# Designing a minibinder against an SMI1/KNR4 family protein

The target was an SMI1/KNR4 family protein from Pseudomonadota, possibly a single domain: MSFIDKLIAAGLNQERPIAGISEKEILDLERKENVTLPGSYRQFLEECGRSAGLFQRDADFFYPAIRKLKEELKEMLKEERLEFDLPRNAFVFGAYQGCQYCLFFCDGNDDPPVYLITDAGGAAVKISENFSGYVEKAICEYRGAFMRVNAIGLEG

The starting binder had 91 residues: GIHLTKGEHLALLLEFAPILSEALSARVVSEEQIRKFRENKEALLGGPDPDLSIKVYKVIRDVFIYIQEGNYRSARRKLKYSYKLIEIIKQ

Predicted structure:
Amino acid sequence: MSFIDKLIAAGLNQERPIAGISEKEILDLERKENVTLPGSYRQFLEECGRSAGLFQRDADFFYPAIRKLKEELKEMLKEERLEFDLPRNAFVFGAYQGCQYCLFFCDGNDDPPVYLITDAGGAAVKISENFSGYVEKAICEYRGAFMRVNAIGLEG
Amino acid sequence: GIHLTKGEHLALLLEFAPILSEALSARVVSEEQIRKFRENKEALLGGPDPDLSIKVYKVIRDVFIYIQEGNYRSARRKLKYSYKLIEIIKQ
């Protein structure tokens, strides 16, 4: 099942299109960060890398914002005096309002584990065994949030 | 709903930035600050870029929530994120 199919099944295909980015834009990311992106993430970018309806609208999760996220994480680590040496092969694919950063390591694994670094923690914490599973879990979380809003009428 | 121009949306966010800073410095969110936020919910969400508008609304809400929870570290970082949004809207 594609990421598009999962977004549609979750009812998140609203208000904005589900749109991917071009091969040229994917190569821009790889060149900028000097990495080879995992196949699962390339698939996500091809299907949803520009926008994904209601999914992750409150996050920095789409091109071109993702081009700057590793730099932003490095800045946060310095500002918060967190002793974590971010590996060169790390790719930061998502950030939640400057406090939480999601990343994986580009090490040849096609569907790599996902790690979280926050302004409160020093070390990266594994939050998913693979990127595709992370996205699936995140889709469920966004579906749940919008179901609650619909049930009560308005976000408080 | 409310539909603001880019300039009107920027002005509104610029109005809230010192309110957030004051609340963080005081380490308390006043009833007046909460009321002003609630009264402006539709306007905050009403900028010309809906995705950016959701970020604007949520960052202000989350600064207040973090202050109320005593999480001043995260409140400070969320306030910093609001300045990033100001710069994005200006572009």
């Amino acid at each position: 099942m594609s990421f598009i199919d999962k977004l549609i099944a979750a009812g998140l295909n609203q208000e904005r299109p589900i749109a991917g980015i071009s091969e040229k834009e994917i190569l821009d990311l790889e060149r900028k960060e000097n990495v080879t992106l995992p196949g699962s993430y390339r698939q996500f970018l091809e299907e949803c890398g520009r926008s994904a309806g209601l999914f992750q609208r409150d996050a920095d999760f789409f091109y071109p914002a993702i081009r700057k996220l590793k730099e932003e994480l490095k800045e946060m680590l310095k500002e918060e005096r967190l002793e974590f040496d971010l590996p060169r092969n790390a790719f930061v694919f998502g950030a939640y309002q400057g406090c939480q950063y999601c990343l994986f390591f580009c090490d040849g694994n096609d569907d790599p584990p996902v790690y979280l670094i926050t302004d409160a923690g020093g070390a990266a914490v594994k939050i998913s065994e693979n990127f595709s599973g992370y996205v699936e879990k995140a889709i469920c979380e966004y579906r749940g949030a919008f179901m609650r809003v619909n049930a009560i009428g308005l976000e408080g | 709903g409310i539909h603001l121009t880019k300039g009107e949306h920027l002005a509104l966010l610029l109005e809230f930035a010192p309110i957030l800073s004051e609340a963080l410095s005081a380490r308390v969110v006043s009833e007046e600050q909460i009321r002003k936020f609630r009264e402006n919910k539709e306007a905050l969400l009403g900028g010309p870029d809906p995705d950016l508008s959701i970020k604007v609304y949520k960052v202000i809400r989350d600064v207040f929530i973090y202050i109320q929870e005593g999480n001043y570290r995260s409140a400070r970082r969320k306030l910093k994120y609001s300045y990033k949004l100001i710069e994005i809207i200006k572009q």

The target site combined acidic loop residues (D58, D60, D119), an acidic helical patch (E72, E75, E79, E80), two arginines (R16, R57) and the stretch from Y96 to Q100. The binder met it with helices 3 and 4, mostly through lysines and arginines. All structures and binding effects here were computed, not measured.

Each variant was made from the incumbent, the best design so far, and compared with it. Residues are the binder's unless labelled as the target's.

## K to I at position 41, K to G at 58, R to M at 77

These substitutions were predicted to be harmful, and no reliable pose emerged. K58 in helix 3 had paired with target D58, and R77 in helix 4 with target E79 and E80, while K41 in helix 2 only grazed the target. Losing those salt bridges probably mattered.

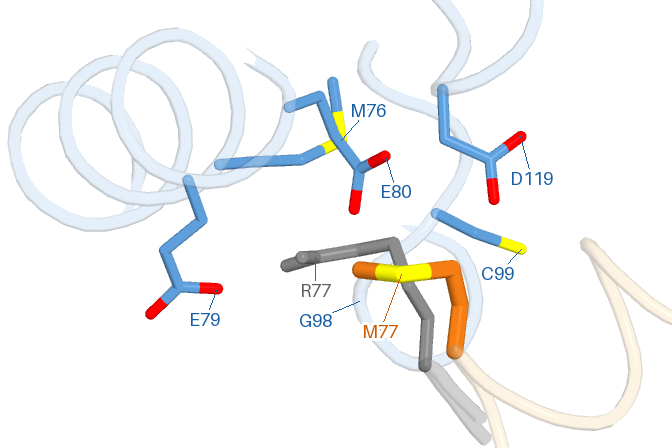
R to M at position 77 (old side chain gray, new orange), with target M76, E79, E80 and D119 in blue. Here and below, any dashes link polar atoms that lie close in one sampled model; the discussion ignores those that don't recur across predictions.

## K to P at position 58, K to R at 84

This pair was also predicted to be harmful and could not be placed confidently. Arginine retained the charge that K84 in helix 4 had offered target D60 and E72. Proline, however, removed a partner for target D58 and may have distorted helix 3.

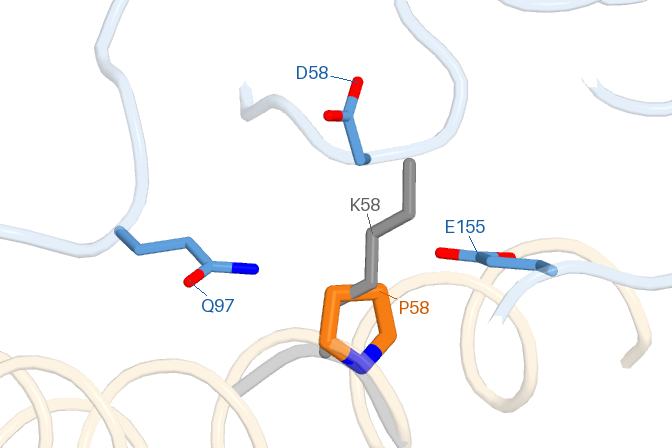
K to P at position 58, overlaid on the earlier pose near target D58 and Q97.

## I to V at position 54, I to L at 67, K to R at 78

Predicted to be very helpful, all three were carried forward. R78 in helix 4 kept the contacts with target Q97 and C99 and added a salt bridge to target D119, plausibly through arginine's broader charged group. In helix 3, V54 still rested against target R57 and D58, and L67 made no steady contact. Nearby polar contacts also rearranged, so no single substitution could be credited.

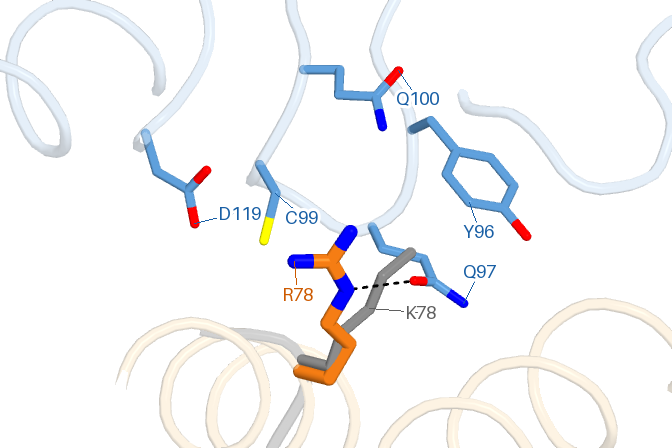
K to R at position 78, with target Q97, C99 and D119.

## T to S at position 5, I to V at 34

This variant was predicted to be helpful and became the incumbent. Neither loop position 5 nor position 34 in helix 2 steadily touched the target before or after, leaving the gain unexplained.

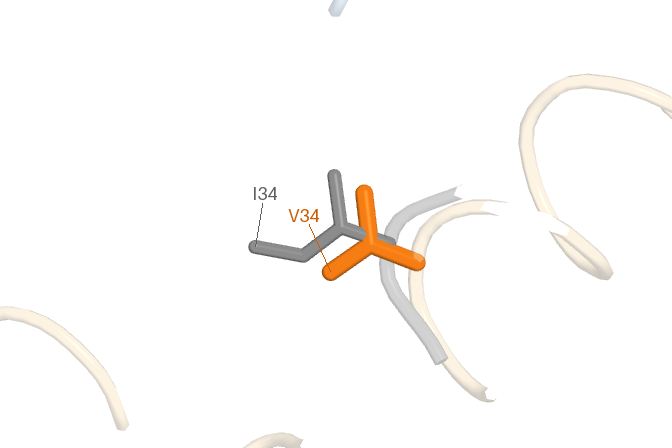
I to V at position 34, with no target residue close enough to draw.

## R to K at position 38, R to K at 61, I to V at 65

These were predicted to be very harmful. K38 in helix 2 and K61 in helix 3 settled against target L154, and V65 against target I152, where the old residues had no firm contacts. Meanwhile Y81 lost its hydrogen bond to target D60, perhaps a poor trade for peripheral packing.

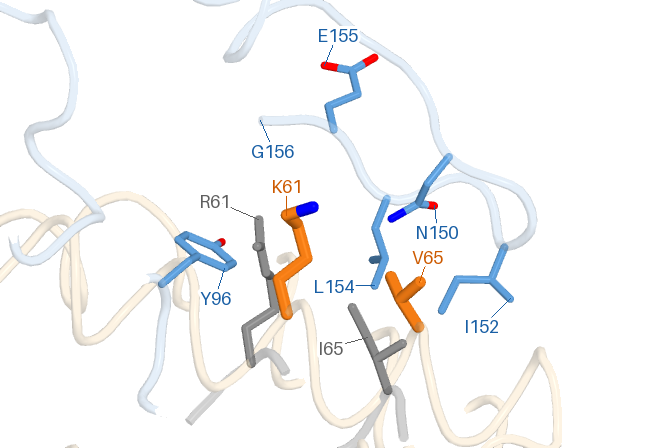
R to K at position 61 and I to V at 65, with target Y96, I152 and L154.

## K to A at position 58

Alone, this substitution was predicted to be very harmful. Alanine kept the backbone hydrogen bond to target Q97 but lost the packing and salt bridge with target D58. This incumbent apparently depended on the lysine, and new helix 2 contacts did not compensate.

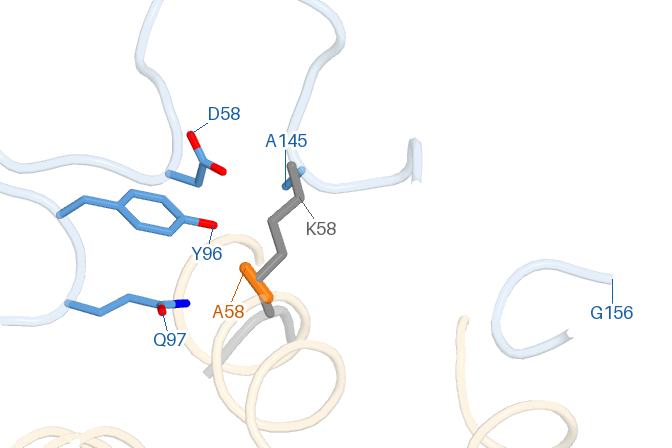
K to A at position 58, with target D58, Y96 and Q97.

## P to L at position 50, K to M at 80

The pair was predicted to be strongly harmful. L50 in helix 3 preserved the backbone hydrogen bond to target R57. In helix 4, neutral M80 gave up salt bridges to target E75 and E79, a likely cost, and Y81 lost its bond to target D60.

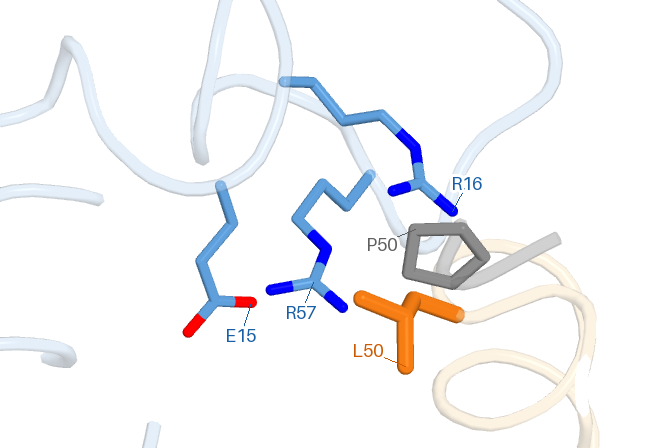
P to L at position 50, with target E15, R16 and R57.

## R to E at position 35, K to N at 58, R to K at 78, S to H at 82

A very harmful effect was predicted. N58 lost the salt bridge to target D58, K78 lost the one to target D119, and D62 let go of target Q97. Those losses seemed likelier causes than positions 35 and 82, which had no steady contacts either way.

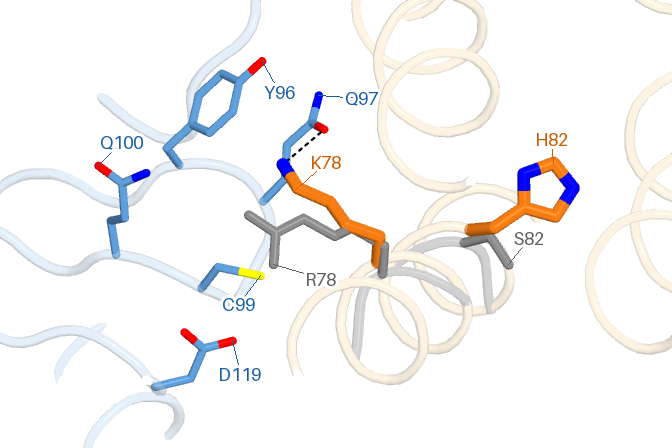
R to K at position 78 and S to H at 82, with target Q97, C99 and D119.

## F to K at position 37, D to E at 49, Y to L at 57, V to I at 59

This set was predicted to be very harmful, with no dependable pose. In helix 3, Y57 had lain against target G156 and V59 against target Q97, while F37 and D49 had little or no contact. Removing two aromatics might have disturbed the binder's own packing.

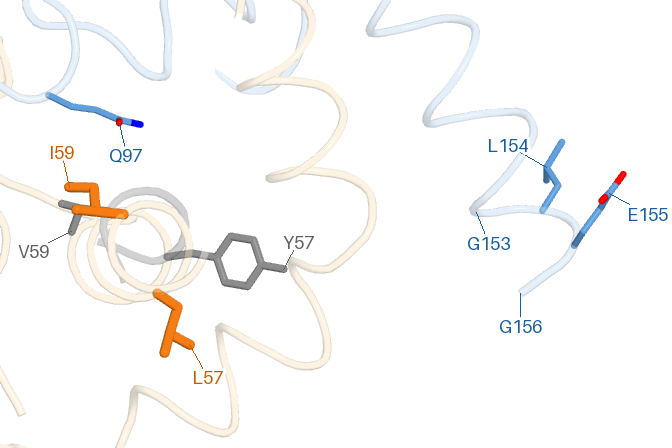
Y to L at position 57 and V to I at 59, with target Q97 and G156.

## L to A at position 13

Trimming this helix 1 residue was predicted to be harmful. Neither side chain steadily contacted the target, but K55 lost its hydrogen bond to the backbone of target R57, suggesting an indirect effect.

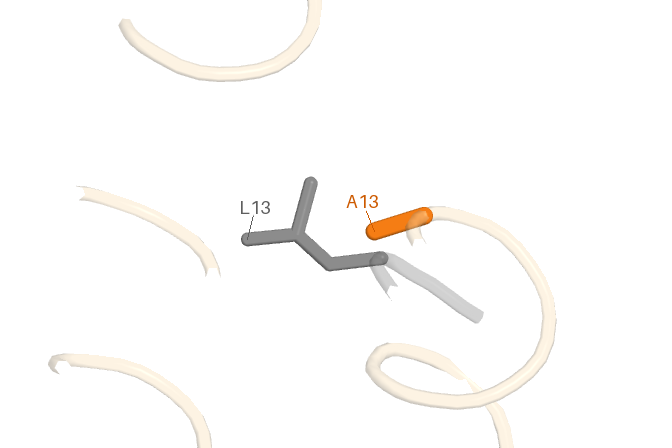
L to A at position 13, with no target residue in drawing range.

## D to E at position 51, K to Y at 55, I to F at 65, K to Y at 84

Together these were predicted to be very harmful, and the pose became uncertain. D51 had paired with target R16 and R57, K55 had bonded to the backbone of target R57 and A59, and K84 had bridged target D60 and E72. I65 had no steady contact. Bulky, neutral tyrosines probably suited this acidic surface less than lysines did.

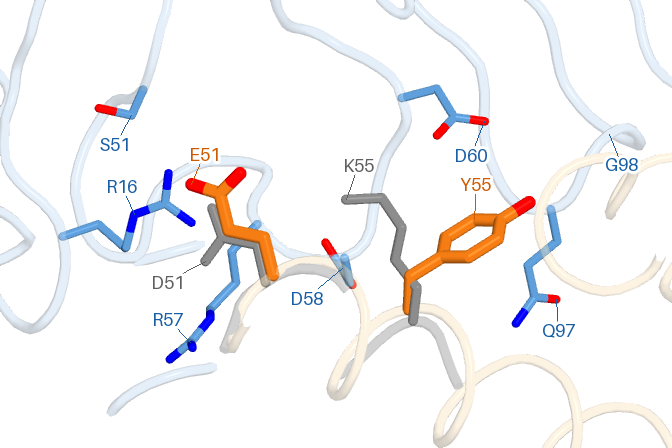
K to Y at position 55 and D to E at 51, overlaid on the earlier pose near target R16, R57 and D58.

## F to N at position 37, K to S at 58, V to T at 59, R to H at 61

The prediction was again very harmful. T59 still touched target Q97, but S58 lost the salt bridge to target D58, and neither N37 nor H61 held a contact. The binder shifted, losing hydrogen bonds to target R57 while K6 gained contacts, which suggested that helix 3 had lost anchorage.

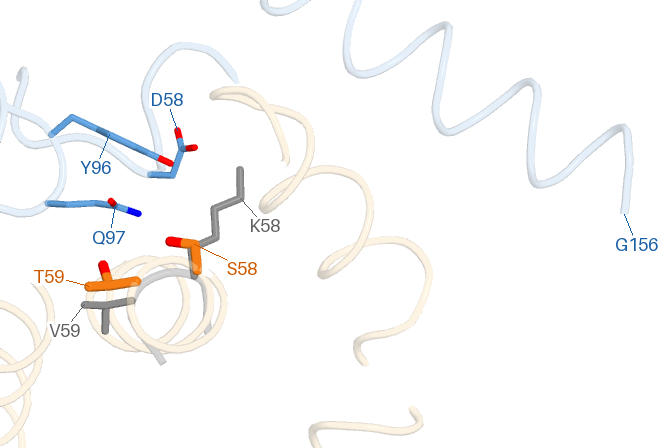
K to S at position 58 and V to T at 59, with target D58 and Q97.

## E to D at position 42

This substitution was predicted to be harmless but brought no clear gain, so the incumbent stayed. Both acids, in helix 2, lacked steady target contacts, and new contacts elsewhere with target I152 to L154 made no evident difference.

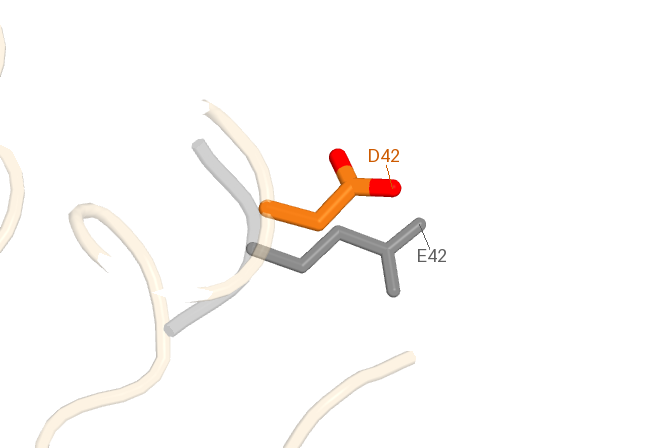
E to D at position 42, with no target residue near enough to show.

## P to T at position 50, Y to F at 57, K to Y at 58, K to R at 84

This combination was predicted to be very harmful and gave no trustworthy pose. All four original residues had touched the target. Only position 58 changed charge, making its salt bridge to target D58 one suspect.

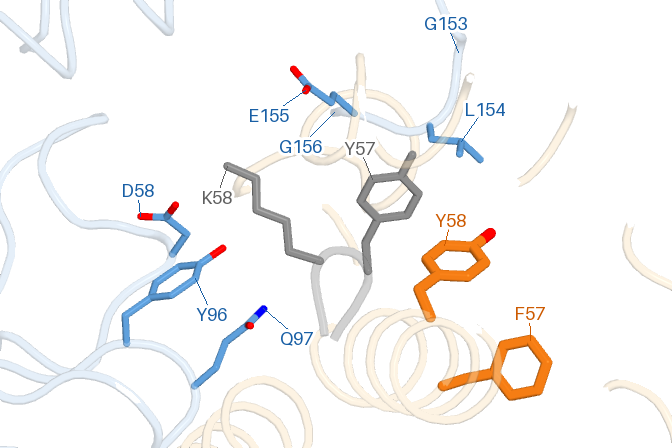
K to Y at position 58 and Y to F at 57, overlaid on the earlier pose near target D58, Q97 and G156.

## V to T at position 59, R to K at 78, K to Q at 84

These too were predicted to be strongly harmful, leaving the binder's placement unresolved. V59 had rested on target Q97, R78 had paired with target D119, and K84 with target D60 and E72. Weakening two charged attachments on helix 4 may have been responsible.

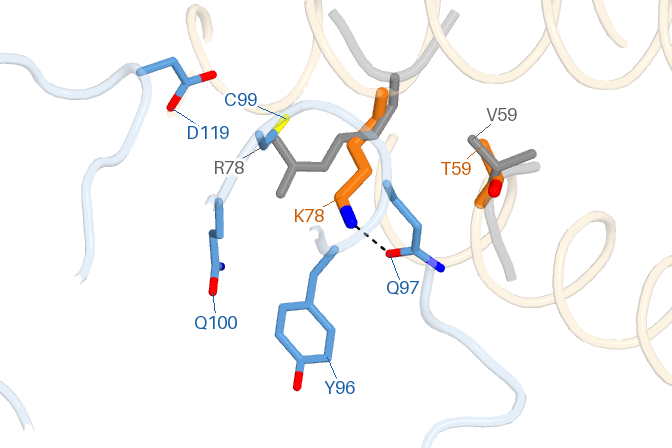
R to K at position 78 and V to T at 59, with target Q97, C99 and D119.

## Q to R at position 68

This helix 3 substitution was predicted to be helpful and was kept. Neither residue made a steady target contact that would explain it, though extra positive charge may have suited the acidic site from a distance.

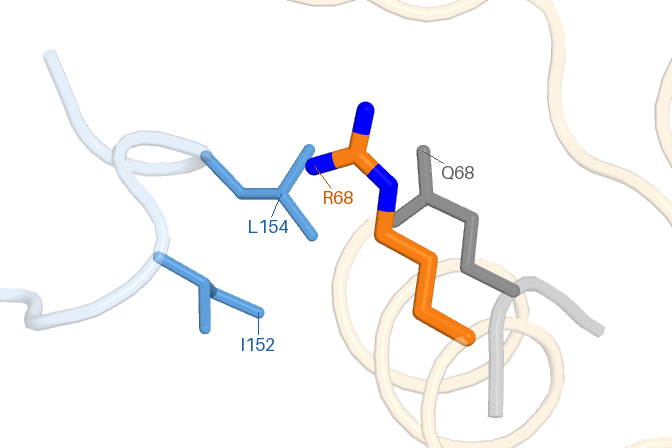
Q to R at position 68, with target I152 and L154.

## A to E at position 11, L to E at 14, K to A at 58, Y to S at 66

The four together were predicted to be helpful, giving a new incumbent. Positions 11 and 14 in helix 1 and 66 in helix 3 had no steady contacts before or after. A58 again lost the salt bridge to target D58 while keeping its backbone bond to target Q97. The contacts did not explain the gain. Since alanine alone had been very harmful earlier, its effect probably depended on, or was outweighed by, the other changes.

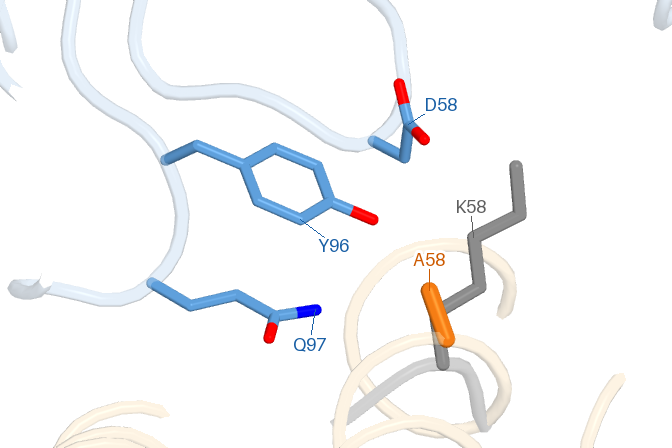
K to A at position 58, beside target D58, Y96 and Q97.

## D to W at position 51, V to W at 54, V to Y at 59, Y to K at 81

This variant was predicted to be very harmful. K81 traded a hydrogen bond to target D60 for salt bridges to target D60 and E72, but W51 lost the salt bridge to target R16. All three new aromatics touched the target, and their bulk may have driven the accompanying shift in pose, which put D62 near the like charge of target D58.

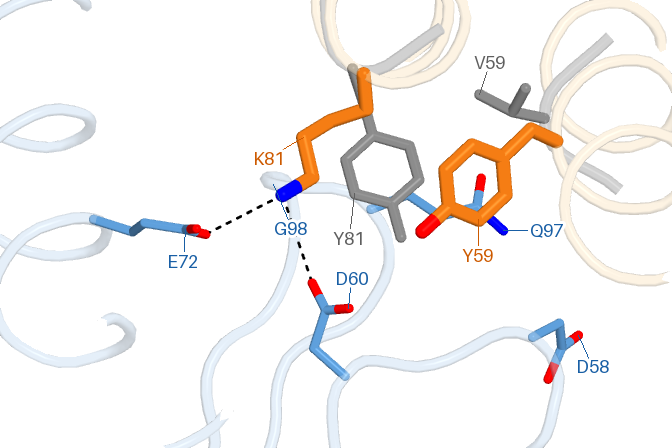
Y to K at position 81 and V to Y at 59, with target D60, E72 and Q97.

## What this target wants from a binder

The best design was the variant that introduced E11, E14, A58 and S66, having inherited S5, V34, V54, L67, R68 and R78. It was predicted to be far better than the start, with a confidently modelled interface.

Its sequence was: GIHLSKGEHLELLEEFAPILSEALSARVVSEEQVRKFRENKEALLGGPDPDLSVKVYAVIRDVFISLREGNYRSARRRLKYSYKLIEIIKQ

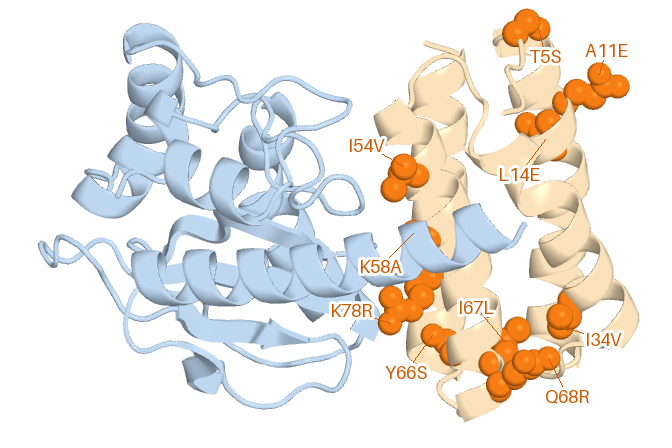
The final complex, with the target pale blue, the binder pale orange and side chains changed from the start as orange spheres.

The predictions favored a positively charged helix 4. R73, R76 and R77 paired with target E80, R77 and K80 with target E79, and K80 also with target E75. Y81 hydrogen-bonded to target D60, and S74 to target D119. Arginine appeared preferable at 78, against target Q97 and C99, although it was never tested alone and its salt bridge was absent from the final model.

On helix 3, they favored an acid at 51 facing target R16, compact valines at 54 and 59, lysine at 55 for the backbone of target R57 and A59, and polar R61 and D62 for target Y96 and Q97.

They disfavored combinations that crowded helix 3 with aromatics or removed the charge at 55, 77, 80 or 84, even though K84 was not among the final contacts. Replacing K58 was disfavored in all but one combination. Positions without steady contacts, such as 13 and 68, also changed the predicted outcome, so each substitution was best judged in the context of the whole binder.